# Fitting a minibinder to the small subunit of a nitrite reductase

The binder covered a patch of strands and loops on the small subunit of nitrite reductase (NAD(P)H), where exposed hydrophobic side chains lay among hydroxyl groups and mostly acidic charges. It was an 86-residue minibinder that faced this surface with its third and fourth helices.

Target sequence: MDSKTKIKVSSIDSLTPLIGKKVVIEDKEIGLFLTEDGQIHAIQNRCPHKDGPLSEGTVSGDYVYCPLHDQKIDMNTGLVQSPDTGCVEVYQAVIHDGDVYICL

Starting binder: SRAAREEVREMRRAYRRDPEAAYDAAMERFRDRIEELEEEVRERFRRLLRDLARVERLPEEDPDRRARLRDIKRVLFRLMVRQLAQ

This is the structural model for those sequences.
């Protein structure tokens, strides 16, 4: 039974590896990230510390670094890495026919 | 233009041969043009350059330093190529 809705939020061609893109779906601000090896990550866009916009942060591997205070966030788990604390919501993202969908 | 497209191709070839040297050469040429960019693009460059400088000041033993420097420079290089291709 499929209890989640898939919402098209971008085309894959509009994403540049290592540069985040902000999308807003209803009341959710979500950061989309394409890694160098081709993985898509979708996470809550606001860093839990001081609400920094993660889509403007630098990306390396599967991590994004918040632009305000360089908090390192694992995009697979949503966990802020030591020595900082906190977490962000992680959304399932899928690619279908060249388009990116987020499962809500 | 044809000249711009040829320059971009040469920059990409140089990057494949030696990414660090290609980045340095591109930045030398692009440094004086940053203030002339449209505001949104200019702020993106400035933010990336601040992040690069901050990462450069990390201790050598920081396990993330090398990968982060490489990746920030790669993004900067891609953005410089995009601006020259217009």
């Amino acid at each position: 039974m499929d209890s989640k809705t898939k919402i098209k939020v971008s085309s894959i061609d509009s994403l540049t590896p290592l540069i985040g893109k902000k999308v807003v779906i209803e009341d959710k601000e979500i950061g989309l990230f394409l890694t160098e090896d081709g993985q898509i990550h979708a996470i809550q866009n606001r860093c839990p510390h001081k609400d920094g916009p993660l889509s403007e942060g630098t990306v390396s591997g599967d991590y994004v670094y918040c632009p305000l205070h360089d908090q390192k966030i694992d995009m697979n788990t949503g966990l802020v890495q030591s020595p900082d604390t906190g977490c962000v919501e992680v959304y399932q993202a899928v690619i279908h026919d060249g388009d990116v969908y987020i499962c809500l | 233009s044809r000249a711009a497209r040829e320059e971009v191709r040469e920059m990409r070839r140089a990057y494949r041969r030696d990414p660090e040297a290609a980045y340095d050469a591109a930045m030398e040429r692009f440094r004086d043009r940053i203030e002339e960019l449209e505001e949104e693009v200019r702020e993106r460059f400035r933010r990336l350059l601040r992040d690069l400088a901050r990462v450069e000041r990390l201790p050598e033993e920081d396990p993330d330093r090398r990968a982060r420097l490489r990746d920030i420079k790669r993004v900067l290089f891609r953005l410089m190529v995009r601006q020259l291709a217009q």

All structures and outcomes here were computed, not measured. Each mutant was built from the current lead, initially the starting binder, and compared with it; replacements were kept only if the mutant ranked better. Target residues are labelled as such, and all others belong to the binder.

## 1. A67L, D71I and R78Q

On helix 4, A67 grazed target S60, while D71 hydrogen-bonded to that serine and lay against target L18. R78 bonded to the backbone of target P17 and paired with target E36.

The mutant ranked far worse and could not be placed reliably on the target. Losing polar partners at 71 and 78 may have contributed.

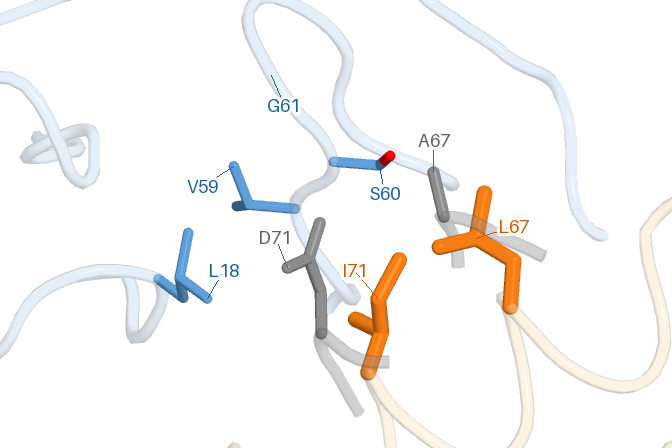
D71I and A67L near target L18 and S60, with old side chains gray, new ones orange and target residues blue. These views use one predicted model apiece and draw its polar contacts as dashes; only those that persist from model to model count as bonds in the text.

## 2. R68F and R82L

Both arginines sat on helix 4. R68 rested on target Y65 and formed a salt bridge with target D70; R82 hydrogen-bonded to target T16.

Predicted affinity fell sharply, and no dependable pose emerged. Phenylalanine might stack on a tyrosine, but neither new side chain could supply arginine's polar bonds.

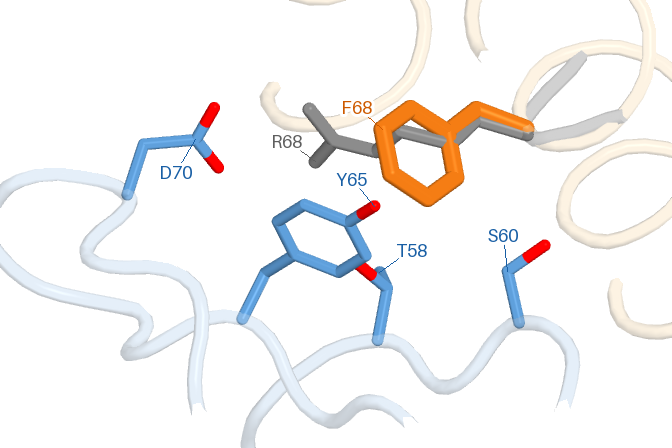
R68F beside target Y65 and D70, overlaid on the earlier pose.

## 3. R68W and R78I

These replacements removed the arginines paired with target D70 and E36, respectively.

The mutant was predicted to bind much more weakly, with its position unresolved. Both acids had probably lost a useful counter-charge.

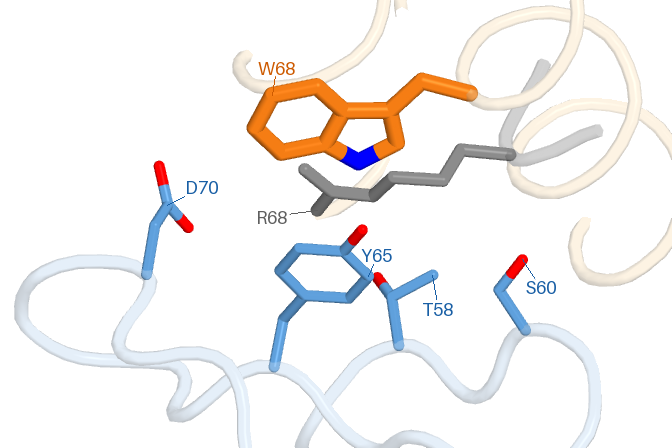
R68W beside target Y65 and D70.

## 4. E39P and R47K

On helix 3, E39 had no steady target contact, whereas R47 lay against target E56 in a salt bridge.

The mutant ranked better and became the current lead. In a shifted pose, K47 touched target I19 and E56 and bonded to the backbone of target G57; P39 made no steady contact. R44 gained a hydrogen bond to target T16 and L48 met target I19, while D71 and I72 lost packing and D62 neared the like-charged target D70. Seating helix 3 against target I19 may have outweighed those costs, though either replacement could have caused the shift.

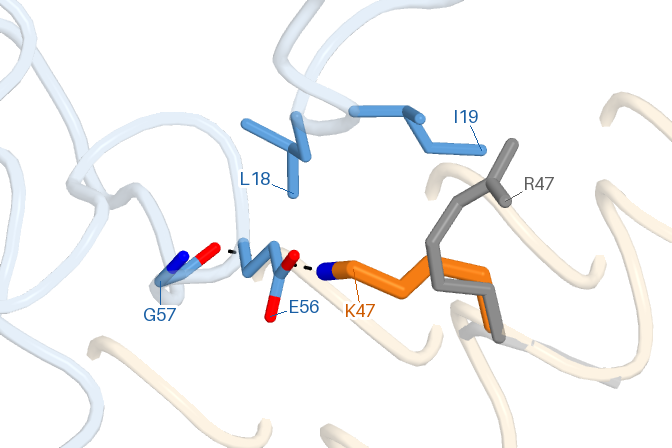
R47K near target I19, E56 and G57, with the old binder overlaid on the new pose.

## 5. D51E, R68T and R74K

D51, on helix 3, touched target T58. R68 now hydrogen-bonded to that threonine and lay over target S60 and Y65, still pairing with target D70. R74, on helix 4, paired with target E36.

Binding was predicted to be much worse, and the pose was uncertain. Two replacements conserved charge, making the short, neutral T68 a plausible but unproven cause.

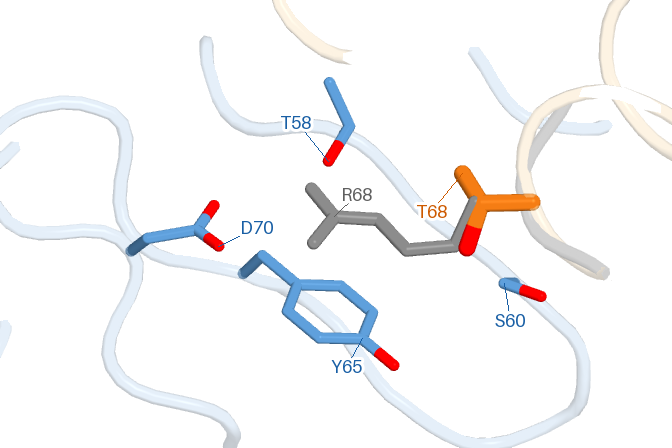
R68T near target T58, Y65 and D70, overlaid on the earlier pose.

## 6. L58F, D71P and R78K

L58, in a loop, brushed target D70. D71 hydrogen-bonded to target S60 but sat near target E36, the salt-bridge partner of R78.

This combination ranked far worse, without a credible pose. Proline could not keep the serine bond and may have distorted helix 4.

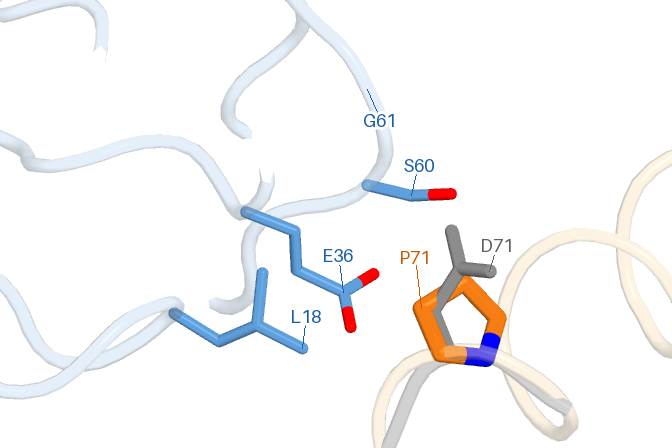
D71P near target E36 and S60, overlaid on the earlier pose.

## 7. A67T and D71Y

Both original residues faced target S60, A67 glancingly and D71 through a hydrogen bond.

The pair was predicted to impair binding severely, leaving the binder's placement unclear. Any relief of repulsion from target E36 was perhaps outweighed by crowding around the serine.

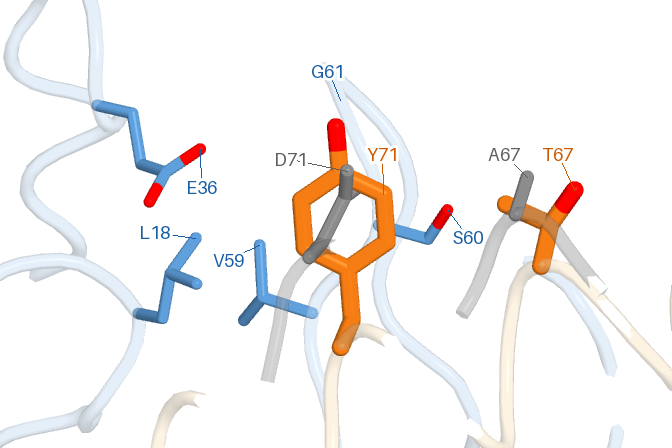
D71Y and A67T near target L18, E36 and S60.

## 8. D51E, R68L and L79K

D51 touched target T58, R68 stretched from there to target D70, and L79 on helix 4 rested against target T16.

Predicted affinity dropped steeply, and no pose was trustworthy. Leucine offered hydrocarbon but none of R68's polar bonds, although the other replacements may also have hurt.

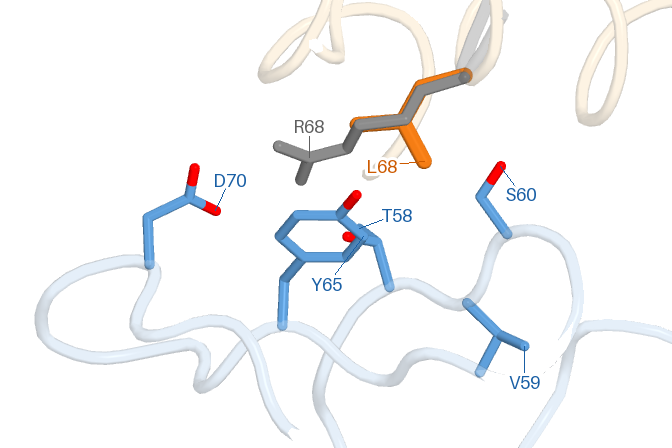
R68L near target T58, Y65 and D70, overlaid on the earlier pose.

## 9. L48K, R68F and V75E

L48 lay against target I19, R68 paired with target D70, and V75 on helix 4 touched target L18 and E36.

The mutant ranked far below the current lead and found no reliable placement. Besides removing the arginine, it put charges on hydrophobic contacts, probably including an acid next to target E36.

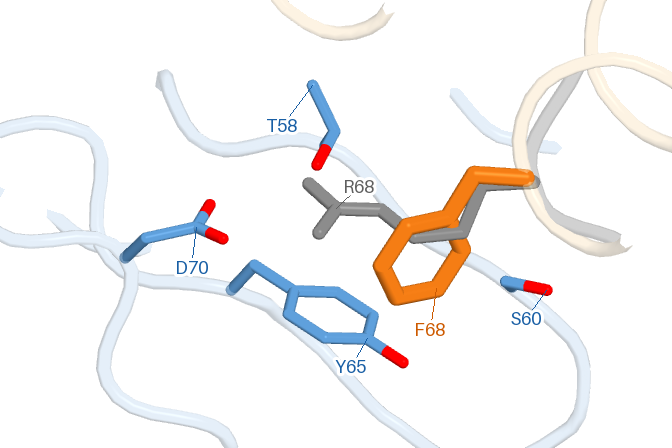
R68F near target Y65 and D70, overlaid on the earlier pose.

## 10. F30I, D51F and V81A

F30 on helix 2 and V81 on helix 4 had no steady target contacts. D51 touched target T58.

This mutant was predicted to bind more tightly and became the current lead. F51 spread across target I19, G57 and T58, while K47 lost its contacts with target E56 and G57. A flat, nonpolar ring probably suited the surface over a glycine better than an acid did. I30 and A81 made no steady target contacts, but indirect contributions could not be excluded.

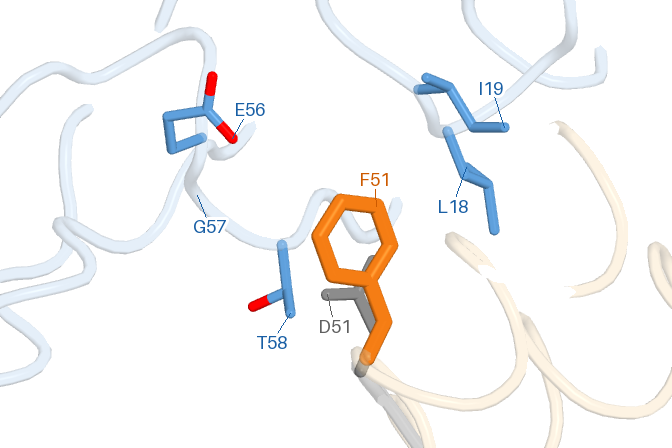
D51F against target I19, G57 and T58.

## 11. F51M and R74E

F51 covered target I19, G57 and T58, and R74 formed a salt bridge with target E36.

Predicted binding was much weaker. M51 no longer reached target G57, E74 faced target E36 with the same charge, and R78 lost its salt bridge too. Repulsion probably compounded the reduced packing.

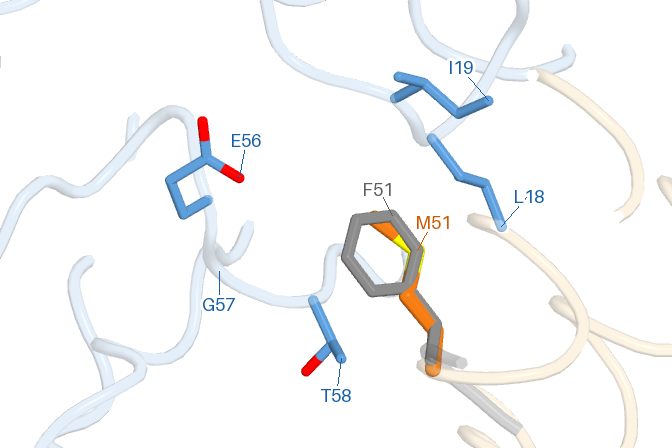
F51M near target I19, G57 and T58.

## 12. L48F and R68Y

L48 contacted target I19, while R68 lay across target Y65 to reach target D70.

The mutant ranked far worse, with no convincing pose. Tyrosine could hydrogen-bond but lacked a positive charge, and F48 may have been too bulky.

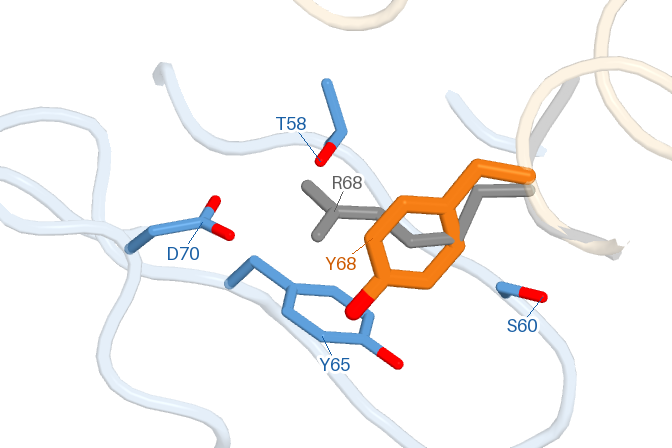
R68Y near target Y65 and D70, overlaid on the earlier pose.

## 13. R54D and R68A

R54, on helix 3, hydrogen-bonded to the backbone of target E56; R68 paired with target D70.

Predicted affinity plunged, and the pose was undetermined. Removing two positive charges and adding a negative one probably suited this acidic surface poorly.

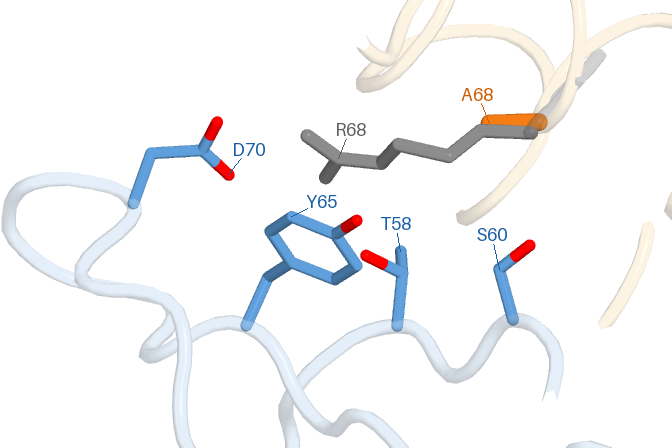
R68A near target Y65 and D70, overlaid on the earlier pose.

## 14. R44S, R68W and R78H

R44, on helix 3, bonded to target T16 and lay against target I19. R68 and R78 paired with target D70 and E36.

The mutant was predicted to bind far worse and could not be positioned with confidence. Polar bonds were probably lost at several separate sites.

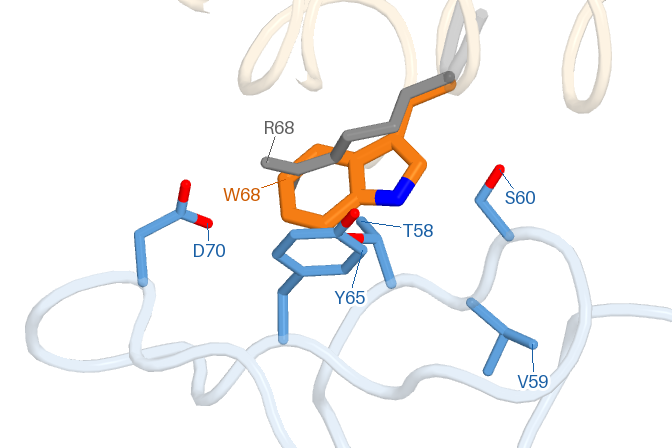
R68W near target Y65 and D70, overlaid on the earlier pose.

## 15. K47R, F51M and L58A

K47 and F51 both touched target I19, with F51 also covering target G57 and T58. L58 skimmed target D70.

The mutant ranked worse. R47 gained a salt bridge with target E56 and bonds to the backbone of target G20 and S55, and R54 met target P67. However, M51 again missed target G57, and A58 had no steady contact. The added polar bonds apparently did not compensate for lost packing.

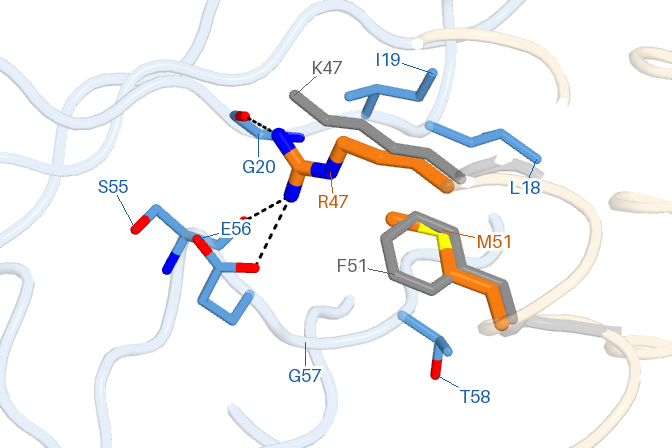
F51M and K47R near target I19, G20, S55, E56 and G57.

## 16. R44Y, D64Y and I72L

R44 bonded to target T16. On helix 4, D64 hydrogen-bonded to target Y65 and paired with target K72, while I72 grazed target L18.

The replacements were predicted to impair binding greatly. In a different pose, Y44 bonded to the backbone of target L18 and V59, Y64 bonded to target D70, and L72 brushed target T58. These contacts seemingly could not replace the original ones.

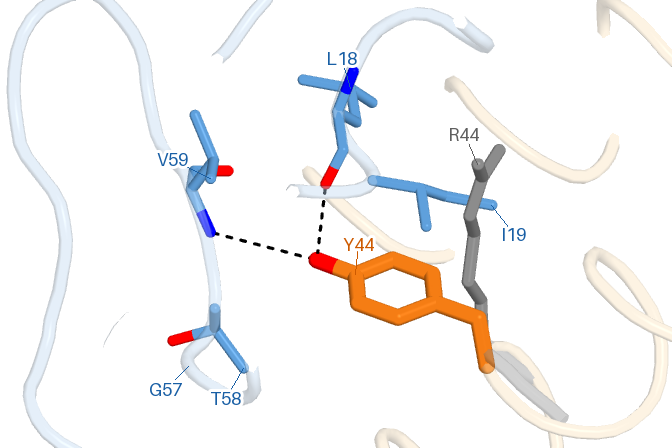
R44Y near target L18, I19 and V59, with the old binder overlaid on the new pose.

## 17. F51W, D64R and R68F

F51 lay over target G57, while D64 and R68 paired with target K72 and D70, respectively.

The mutant ranked far worse and lacked a reliable pose. Neither salt bridge could survive, and R64 may have repelled target K72, so tryptophan's own effect remained unknown.

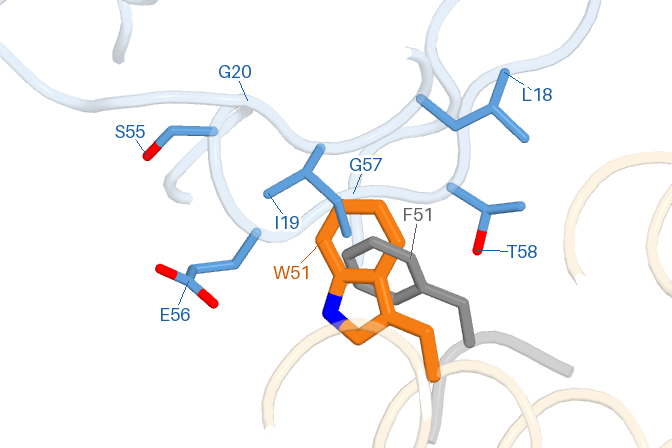
F51W near target I19, G57 and T58.

## 18. V55L and D64L

V55, on helix 3, rested on target T58; D64 bonded to target Y65 and K72.

Predicted affinity fell a long way. L55 kept the threonine contact, but L64 only grazed the old partners. Helix 3 adjusted its contacts, with K47 gaining a salt bridge to target E56. Losing D64's polar bonds was the likeliest cause.

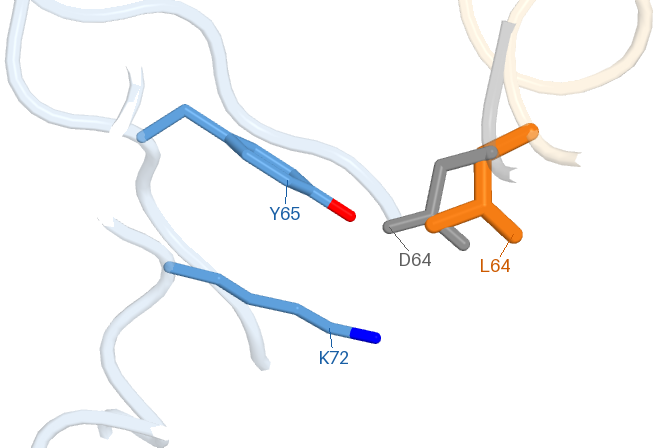
D64L beside target Y65 and K72.

## 19. R44I, R54V and V55H

Along helix 3, R44 bonded to target T16, R54 bonded to the backbone of target E56, and V55 touched target T58.

The mutant was predicted to bind much more weakly. H55 gained a hydrogen bond to target T58, but I44 hardly reached target T16, V54 had no steady contact, and F51 lost target G57. The shorter side chains probably lacked the arginines' reach and bonding ability.

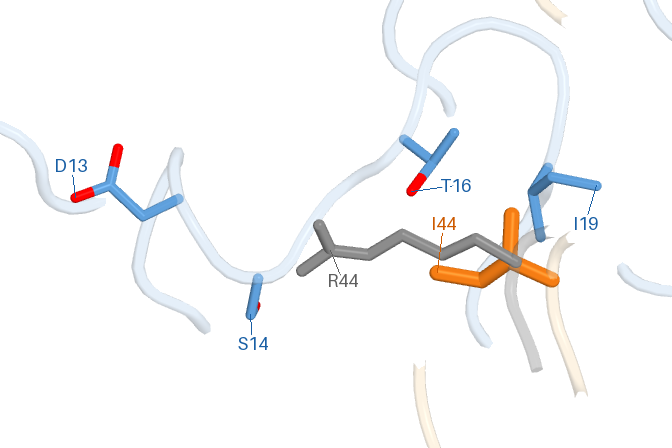
R44I near target T16 and I19.

## What this target wants from a binder

Mutant 10 was the best design, carrying F30I, E39P, R47K, D51F and V81A. It ranked far better than the start, with a confidently predicted interface.

Final binder: SRAAREEVREMRRAYRRDPEAAYDAAMERIRDRIEELEPEVRERFRKLLRFLARVERLPEEDPDRRARLRDIKRVLFRLMARQLAQ

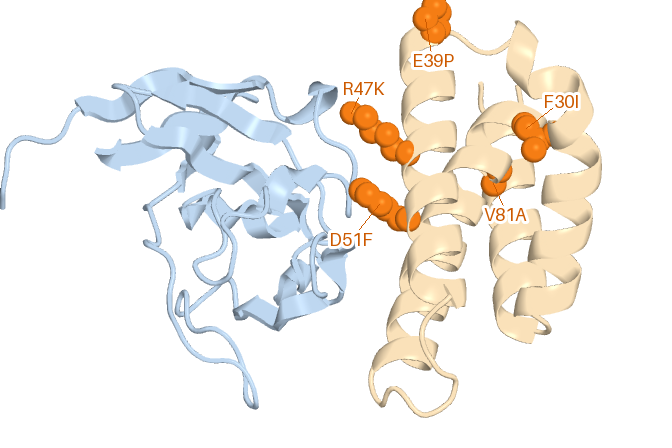
The final complex, with the target pale blue, the binder pale orange and side chains differing from the start as orange spheres.

On helix 3, the predictions favored nonpolar cover for target I19, G57 and T58, provided by L48, F51, V55 and the hydrocarbon stem of K47. On either side, the long R44 and R54 donated hydrogen bonds to target T16 and the backbone of target E56.

On helix 4, they favored matched charges: D64 for target K72 and Y65, R68 for target D70 and T58, and R74 and R78 for target E36. D71 supplied a hydrogen bond to target S60, and V75 a small hydrophobic contact with target L18.

The predictions argued against trading these polar residues for hydrophobic ones, adding acids near target E36, or giving up the ring at 51. Every mutant that replaced R68 or D71 lost its reliable pose. Since replacements always came in groups, these preferences remain inferences rather than isolated effects.